# Substitutions in a nanobody against 3-ketoacyl-[acyl-carrier-protein] reductase beta subunit

The target was the 3-ketoacyl-[acyl-carrier-protein] reductase beta subunit.

Target sequence: MELNGTVSIVTGGNGGLGQRICVALAEEGSKCDVSDPAQVESLVSNVEARLGGPDILVNDAAYNKMIQFDDLDGLTYEEWCKILDINLTGPMLTTKAVAPGMRKRGRGRIVNISSIAGFAPSGSSIAYAVSKAGLNHLTRCMAVGLAPEILVNCIAPGQLEGTRATANLDPAFSRQAQLGALLKRSASKDDIADQVVAFCRTDSTTGQNLVIDAGRFFH

Starting nanobody, numbered sequentially along the chain: EVQLVESGGGLVQPGGSLRLSCAASGFTFSSYMMSWVRQAPGKGLEWIGRIGTGGTAYYNPSLKSLVTISRDNSKNTLYLQMNSLRAEDTATYYCARISKFLVEVDYWGQGTTVTVSS

The two are predicted to dock like this:
Amino acid sequence: MELNGTVSIVTGGNGGLGQRICVALAEEGSKCDVSDPAQVESLVSNVEARLGGPDILVNDAAYNKMIQFDDLDGLTYEEWCKILDINLTGPMLTTKAVAPGMRKRGRGRIVNISSIAGFAPSGSSIAYAVSKAGLNHLTRCMAVGLAPEILVNCIAPGQLEGTRATANLDPAFSRQAQLGALLKRSASKDDIADQVVAFCRTDSTTGQNLVIDAGRFFH
Amino acid sequence: EVQLVESGGGLVQPGGSLRLSCAASGFTFSSYMMSWVRQAPGKGLEWIGRIGTGGTAYYNPSLKSLVTISRDNSKNTLYLQMNSLRAEDTATYYCARISKFLVEVDYWGQGTTVTVSS
Repeated sequence: MELNGTVSIVTGGNGGLGQRICVALAEEGSKCDVSDPAQVESLVSNVEARLGGPDILVNDAAYNKMIQFDDLDGLTYEEWCKILDINLTGPMLTTKAVAPGMRKRGRGRIVNISSIAGFAPSGSSIAYAVSKAGLNHLTRCMAVGLAPEILVNCIAPGQLEGTRATANLDPAFSRQAQLGALLKRSASKDDIADQVVAFCRTDSTTGQNLVIDAGRFFH
Repeated sequence: EVQLVESGGGLVQPGGSLRLSCAASGFTFSSYMMSWVRQAPGKGLEWIGRIGTGGTAYYNPSLKSLVTISRDNSKNTLYLQMNSLRAEDTATYYCARISKFLVEVDYWGQGTTVTVSS
């Protein structure tokens, strides 16, 4: 769809990707804001009659914690629930909040930011990997449920350069990820943001998961 | 001081056409997305449409065939063209500025009244 004059919400998290996505959408003429997932429903209620609600939702808010896969004692019920709540339930609720207005207006774009951890048993924790696998499939399910008015797609990044998540990782973990990629580098925030724009413009792509990881994972 | 002043309202017969204007002052008009909103007597607000800084407009689907939103950034003016007017289009019509900082309206005009009656 044409992006000039659209309204976008990017759910915020640490690490600057949400801001970069918002900048990319704003460069295309969208009014873009980074919002807390918990505030999206009230925002939609307040603006629907006044400016026509959001046309674009990007679910980028996420939480991770390093819990080694063999450390089941560290994988507490509380951490499990927190990770799934933020990474999986959050996108479901924000999608549920924006979808009625998008459907009424006859147009919408939803882009979920997942991870390569959703495609292979790796990442910061078992809970994180499971939450992102769930988000990959939630993308497909929502695409079916919200068609034809609303297109729903997913980007699964590998390790991103210059993010807070990357800065918080063990340097050895980051180097191992880079060496395992065909391009021998981390993925670019600019490339993720450009792909968000592309998914918002396309009229023929829905229910798809696209990996951007410098050639580490093939699916 | 931010000001939005609507004009061009009045009495029109069913099937008629009317062009509303909104004169903007006190801010860089070309840098803001704008919205048209109406309120019929005894009813809540109804979104008509919005227009981006590049001039692309988006409409409430129930009104899309009846209205056209445009802007002239050189004149700091927002327009609403309405055609094939019906009695149900009787309302006060408001010009609204969309905030640069939040997804919300931050300034409203005083409104101009359109009455559709034979």

All structures and outcomes described here were computed rather than measured, and real binding may differ.

## Val103→Leu

Val103→Leu, in the binder's CDR3, was predicted to diminish binding sharply. Valine had rested against target Val7 and Asp33 on the strands and Leu43 and Val47 on a helix, whereas the leucine candidate could not be placed reliably. Leucine is also hydrophobic but branches farther from the backbone, which suggested that shape mattered here.

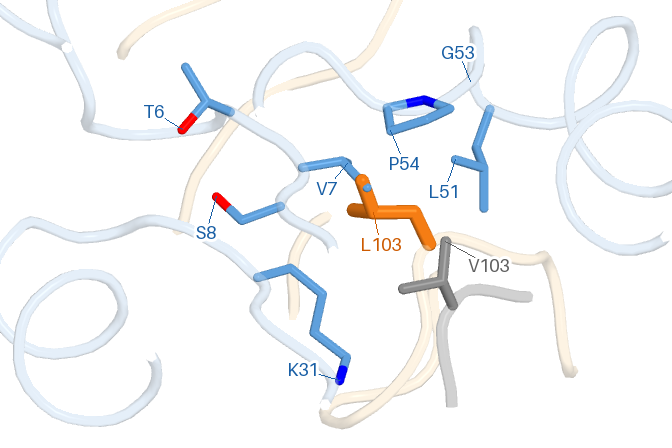
Val103→Leu on the earlier pose near target Val7, Lys31 and Leu51, with the old side chain gray, the new one orange and target residues blue. The close-ups each come from a single predicted structure, whose polar contacts are dashed; the discussion ignores those that don't recur across predictions.

## Ile98→Tyr

With Ile98→Tyr in CDR3, predicted affinity decreased greatly relative to the starting design. The isoleucine had made a hydrophobic contact with target Leu51. No dependable complex emerged with tyrosine, perhaps because its rigid ring and polar hydroxyl fitted poorly beside that leucine.

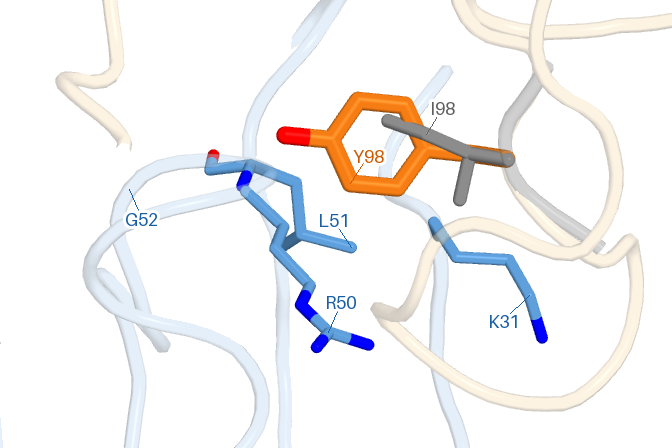
Ile98→Tyr on the earlier pose, with target Lys31, Arg50 and Leu51.

## Tyr58→Arg

The CDR2 substitution Tyr58→Arg brought a large decrease in predicted affinity. Tyrosine had hydrogen-bonded to the backbone of target Glu2 and Asn4 and lain against Asn4, Gly5, Thr6 and Arg107. With arginine the binding mode became uncertain, possibly because it brought a positive charge toward target Arg107.

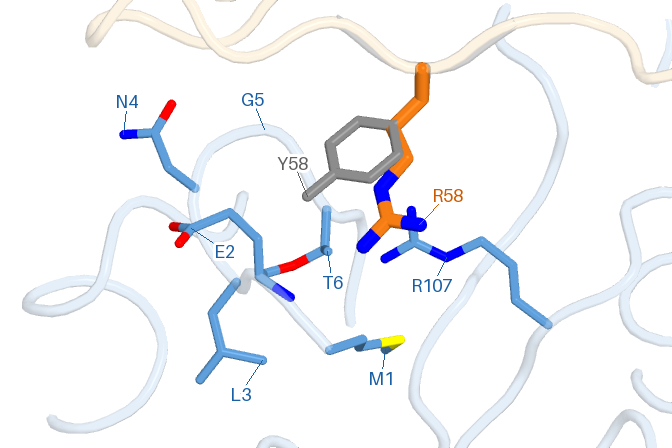
Tyr58→Arg overlaid on the earlier pose beside target Glu2, Asn4 and Arg107.

## Val105→Tyr

Predicted affinity decreased steeply with Val105→Tyr in CDR3. Valine had pressed against target Arg50, as had the binder's framework residues Val37 and Trp108. An aromatic ring may have overcrowded this group, although the candidate gave no trustworthy geometry in which to check that.

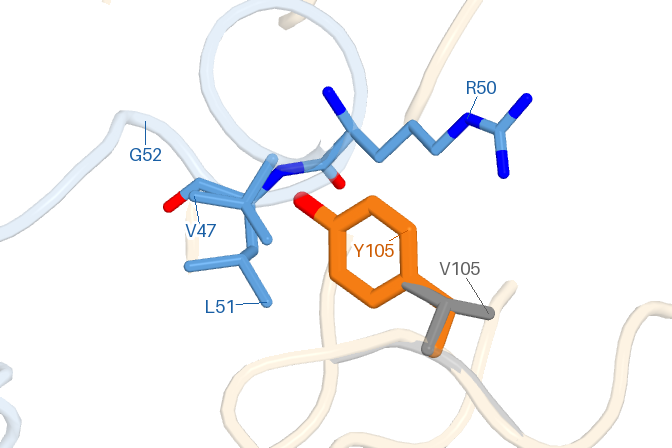
Val105→Tyr on the earlier pose, near target Val47, Arg50 and Leu51.

## Ser99→Trp and Val105→Leu

Together, Ser99→Trp and Val105→Leu in CDR3 were predicted to diminish binding greatly. Serine had only grazed target Lys31, while valine had leaned on target Arg50. Both replacements added bulk, which might explain why the nanobody no longer settled on the target, but their effects could not be separated.

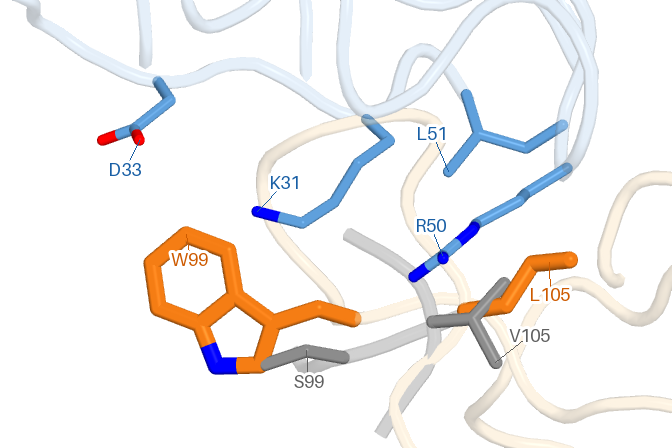
Ser99→Trp and Val105→Leu on the earlier pose, with target Lys31, Asp33, Arg50 and Leu51.

## Gly52→Tyr

For Gly52→Tyr in CDR2, predicted affinity decreased far below that of the starting design. Glycine had sat just within reach of target Asn4 and Gly5. The new contacts could not be established, but such a close approach to the target loop probably left little room for a ring.

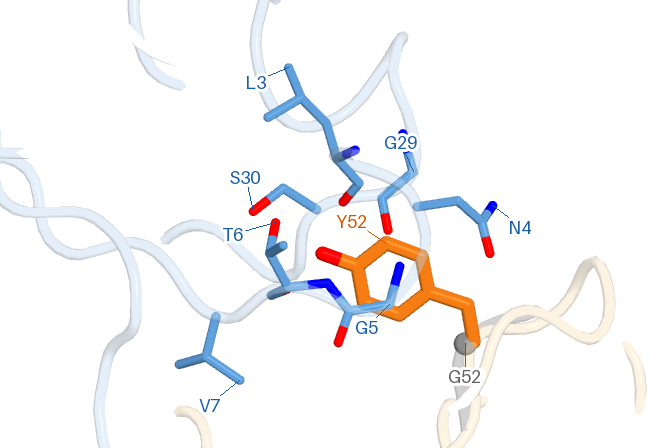
Gly52→Tyr overlaid on the earlier pose near target Asn4, Gly5 and Gly29.

## Leu102→Ile

Leu102→Ile, in CDR3, was predicted to boost binding, and this candidate became the best design so far. Both isomers made only glancing contact with target Lys31 and Asp33. Elsewhere, binder Arg50 now lay near target Arg107, a pairing of like charges that would ordinarily be unfavorable. The contacts therefore did not explain the gain.

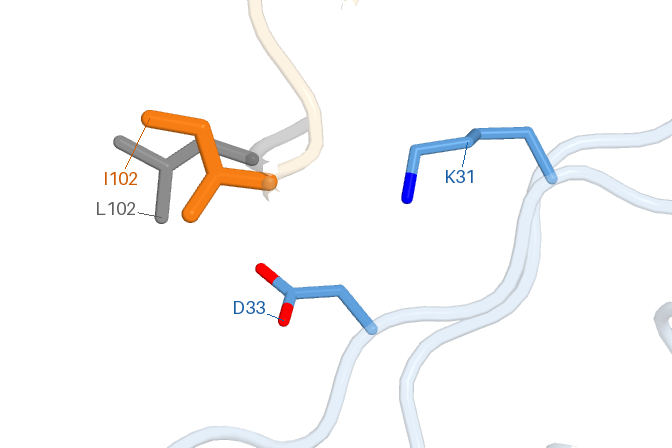
Leu102→Ile beside target Lys31 and Asp33.

## Arg50→Ser

With Ile102 carried forward, Arg50→Ser in the binder's CDR2 was predicted to diminish binding severely. This arginine had formed a salt bridge with target Asp55, touched Val7 and hydrogen-bonded to the backbone of Gly5, Leu51 and Gly52. The candidate had no well-defined position on the target, presumably because a short, neutral serine could neither span those loops nor pair with the charge.

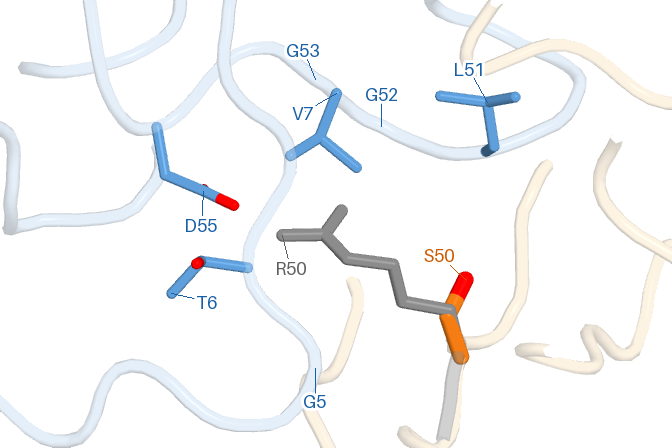
Binder Arg50→Ser on the earlier pose, with target Gly5, Val7, Leu51 and Asp55.

## Arg50→Ser and Ile98→Lys

Combining binder Arg50→Ser with Ile98→Lys decreased predicted affinity greatly against the best design so far. The pair removed the arginine that bridged to target Asp55 and put a charge where isoleucine had met target Lys31 and Leu51. No reliable complex resulted, so a lysine in CDR3 evidently did not compensate for the arginine. Its own cost was unclear, since Ser50 alone had already been so damaging.

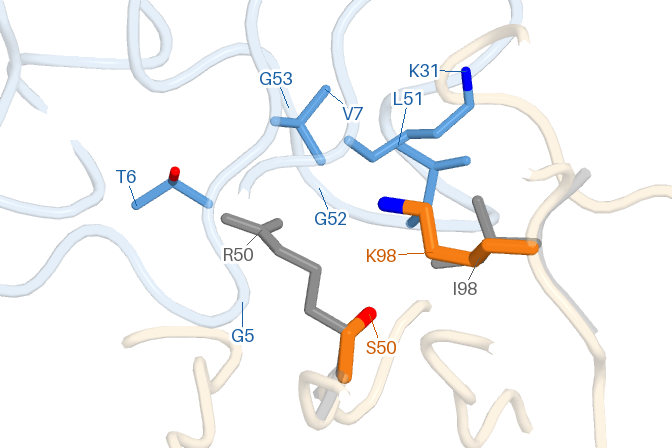
Binder Arg50→Ser and Ile98→Lys on the earlier pose, near target Gly5, Lys31 and Leu51.

## Ser35→Trp

A large decrease in predicted affinity followed Ser35→Trp in CDR1. The small serine had hydrogen-bonded to the backbone of target Arg50. Tryptophan lacks that hydroxyl and was probably too large for the space, though the candidate's placement was too uncertain to show a particular clash.

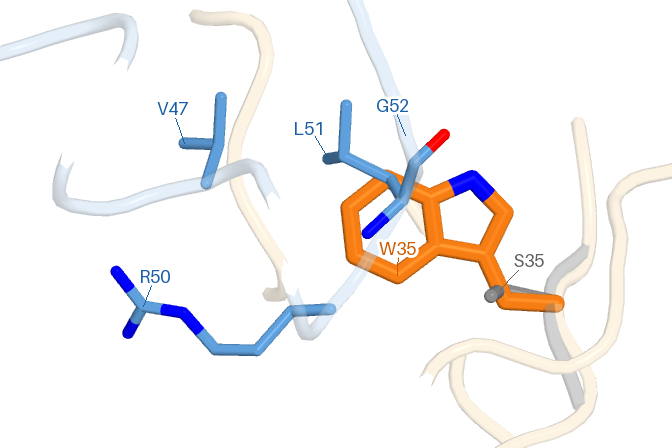
Ser35→Trp overlaid on the earlier pose beside target Val47, Arg50 and Leu51.

## Gly52→Ser and Ser99→Asp

The candidate carrying Gly52→Ser in CDR2 and Ser99→Asp in CDR3 showed a steep decrease in predicted affinity. The original residues had only brushed the target, glycine at Asn4 and Gly5 and serine at Lys31. Aspartate might have paired with that lysine, but no convincing arrangement appeared. Either substitution could have disturbed its own loop, and the sparse contacts did not settle the cause.

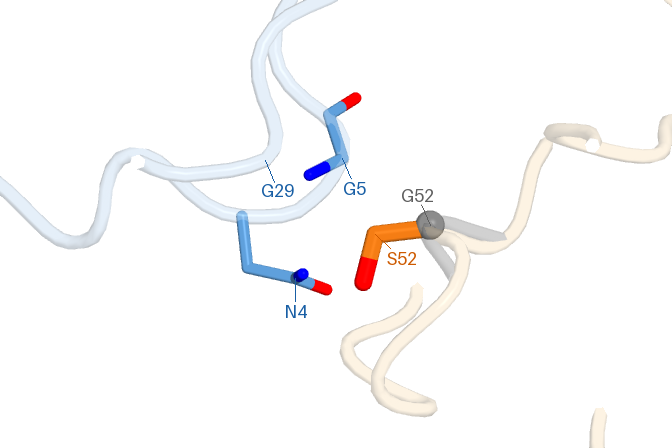
Gly52→Ser on the earlier pose, with target Asn4, Gly5 and Gly29.

## Ile98→Trp and Val103→Met

Ile98→Trp and Val103→Met, both in CDR3, were together predicted to diminish binding sharply. Isoleucine had contacted target Lys31 and Leu51, and valine had met target Val7, Asp33, Leu43 and Val47. The larger pair left the binding mode unresolved. Neither could be blamed alone, but the result fitted the earlier suggestion that these positions needed compact shapes.

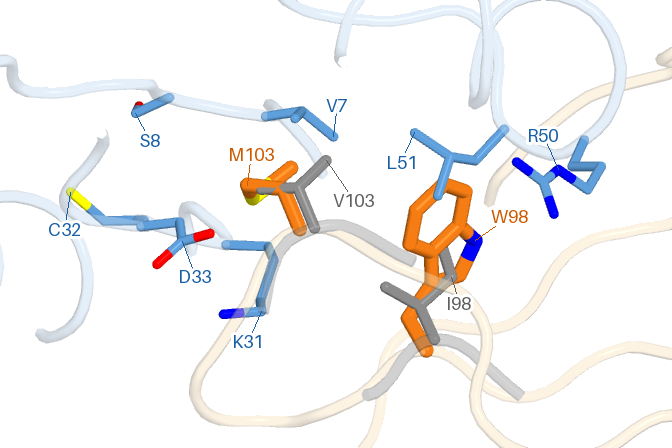
Ile98→Trp and Val103→Met on the earlier pose, near target Val7, Lys31, Asp33 and Leu51.

## Val103→Ile

With Val103→Ile in CDR3, predicted affinity increased, and Ile103 joined Ile102 in the best design so far. Isoleucine kept valine's contacts with target Val7, Asp33, Leu43 and Val47 and also reached Lys31 and Leu51. Target Arg50 gained a contact with binder Leu45 and a salt bridge with binder Glu104.

Unlike leucine or methionine, isoleucine retains valine's branch at the β-carbon. It probably preserved the original fit while its extra carbon filled adjoining space.

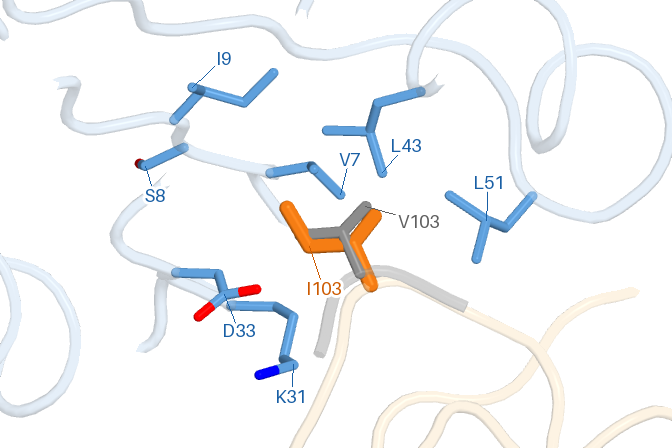
Val103→Ile among target Val7, Lys31, Asp33, Leu43 and Leu51.

## Gly52→Ser and Lys100→Glu

Predicted affinity decreased greatly when Gly52→Ser in CDR2 was paired with Lys100→Glu in CDR3. Glycine had skirted target Asn4 and Gly5, while lysine had hydrogen-bonded through its backbone to target Lys31, as glutamate could also do. The new interface could not be modelled with confidence. Suspicion fell on position 52 because every candidate replacing that glycine had fared badly, although serine had not been tested alone.

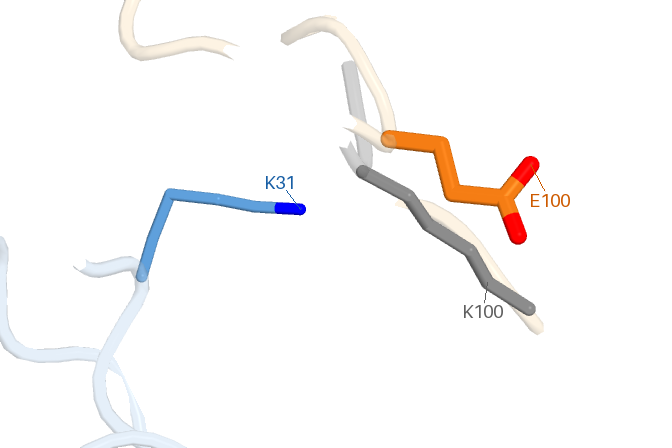
Lys100→Glu beside target Lys31.

## Arg50→Leu and Thr56→Met

In the binder's CDR2, Arg50→Leu with Thr56→Met was predicted to diminish binding severely. Arginine had bonded to target Asp55 and the backbone of Gly5 and Leu51, and threonine had rested on target Glu2 and Asn4. Leucine's side chain cannot make those polar bonds, which plausibly explained the lack of a clear binding mode, but methionine may have contributed.

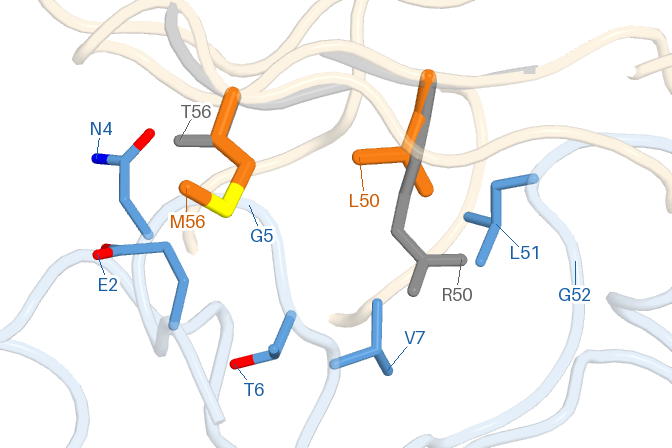
Binder Arg50→Leu and Thr56→Met on the earlier pose, with target Glu2, Asn4, Gly5 and Leu51.

## Ile103→Lys

The CDR3 substitution Ile103→Lys produced a large decrease in predicted affinity. Isoleucine had nestled among target Val7, Leu43, Val47 and Leu51, alongside Lys31 and Asp33. Lysine yielded no credible complex. Placing a flexible, charged chain in this mostly hydrophobic site likely cost more than any attraction to target Asp33 could repay.

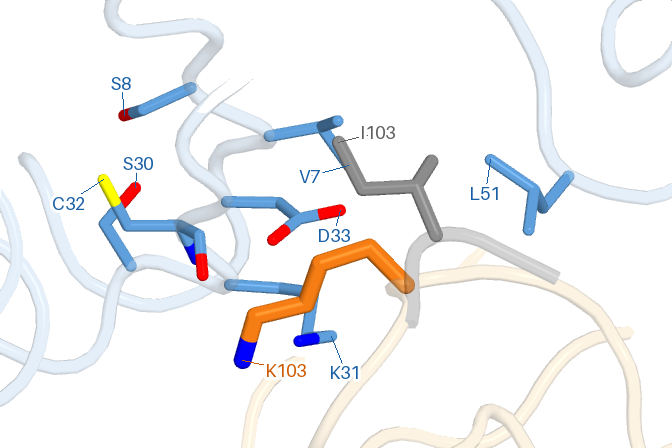
Ile103→Lys overlaid on the earlier pose near target Val7, Lys31, Asp33 and Leu51.

## Tyr58→Val and Lys100→Glu

Together, Tyr58→Val in CDR2 and Lys100→Glu in CDR3 were predicted to boost binding over the best design so far, and both were kept. Tyrosine had hydrogen-bonded to the backbone of target Glu2 and lain against Gly5 and Thr6, whereas valine only skimmed target Gly5, Asp55, Arg105 and Arg107. Glu100 retained the backbone hydrogen bond to target Lys31. Binder Arg50 gained a hydrogen bond to the backbone of target Gly53, though it also approached the like charge of target Arg105.

A small, neutral valine may have let that arginine settle differently without the added charge of Arg58, and glutamate may have suited the surroundings of target Lys31 better than lysine did. Neither substitution could take the credit alone. Glu100 was at least tolerated here, which strengthened the suspicion about Gly52→Ser.

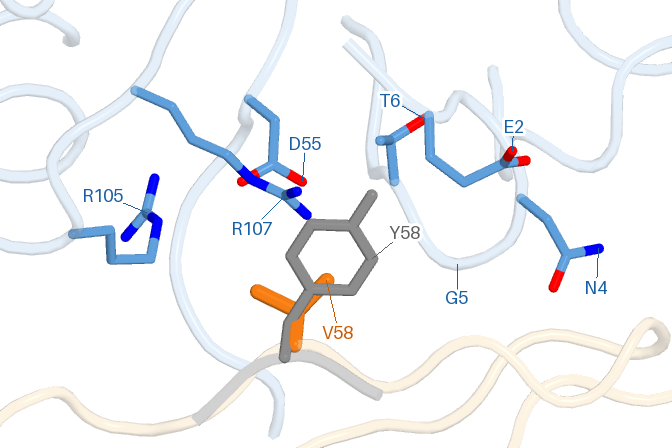
Tyr58→Val with target Gly5, Asp55, Arg105 and Arg107.

## The resulting design and what the target favored

The best design overall carried Tyr58→Val, Lys100→Glu, Leu102→Ile and Val103→Ile. Its predicted affinity had increased greatly over the start, and its interface was modelled with confidence.

Final sequence: EVQLVESGGGLVQPGGSLRLSCAASGFTFSSYMMSWVRQAPGKGLEWIGRIGTGGTAVYNPSLKSLVTISRDNSKNTLYLQMNSLRAEDTATYYCARISEFIIEVDYWGQGTTVTVSS

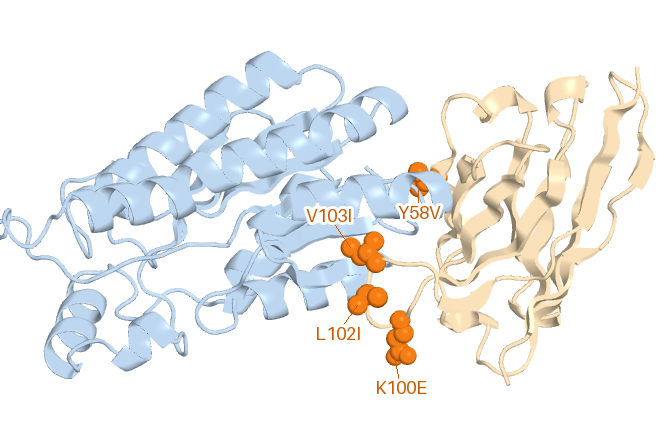
The whole final complex, with the target pale blue, the binder pale orange and side chains that differ from the start as orange spheres.

The predictions favored arginine at binder position 50, long enough to pair with target Asp55 and bond to the nearby loop backbones. In CDR3 they favored β-branched hydrophobic residues: Ile103 between the target's strands and helix, Ile98 against target Leu51, and Val105 against target Arg50. That target arginine also met binder Ser35, Val37, Glu104 and Trp108. Binder Trp47 lay along target residues 49 to 52, binder Met33 touched target Gly5 and Lys31, and binder residues 54 to 56 held target Asn4 through backbone hydrogen bonds.

The predictions also preferred keeping binder Gly52, using isoleucine at 102, and combining Val58 with Glu100. They disfavored losing binder Arg50, adding aromatic bulk at 35, 52, 98 or 105, and placing a positive charge at 58 or 103. At position 103 even leucine was disfavored, so the site appeared to need a particular shape as well as a hydrophobic side chain.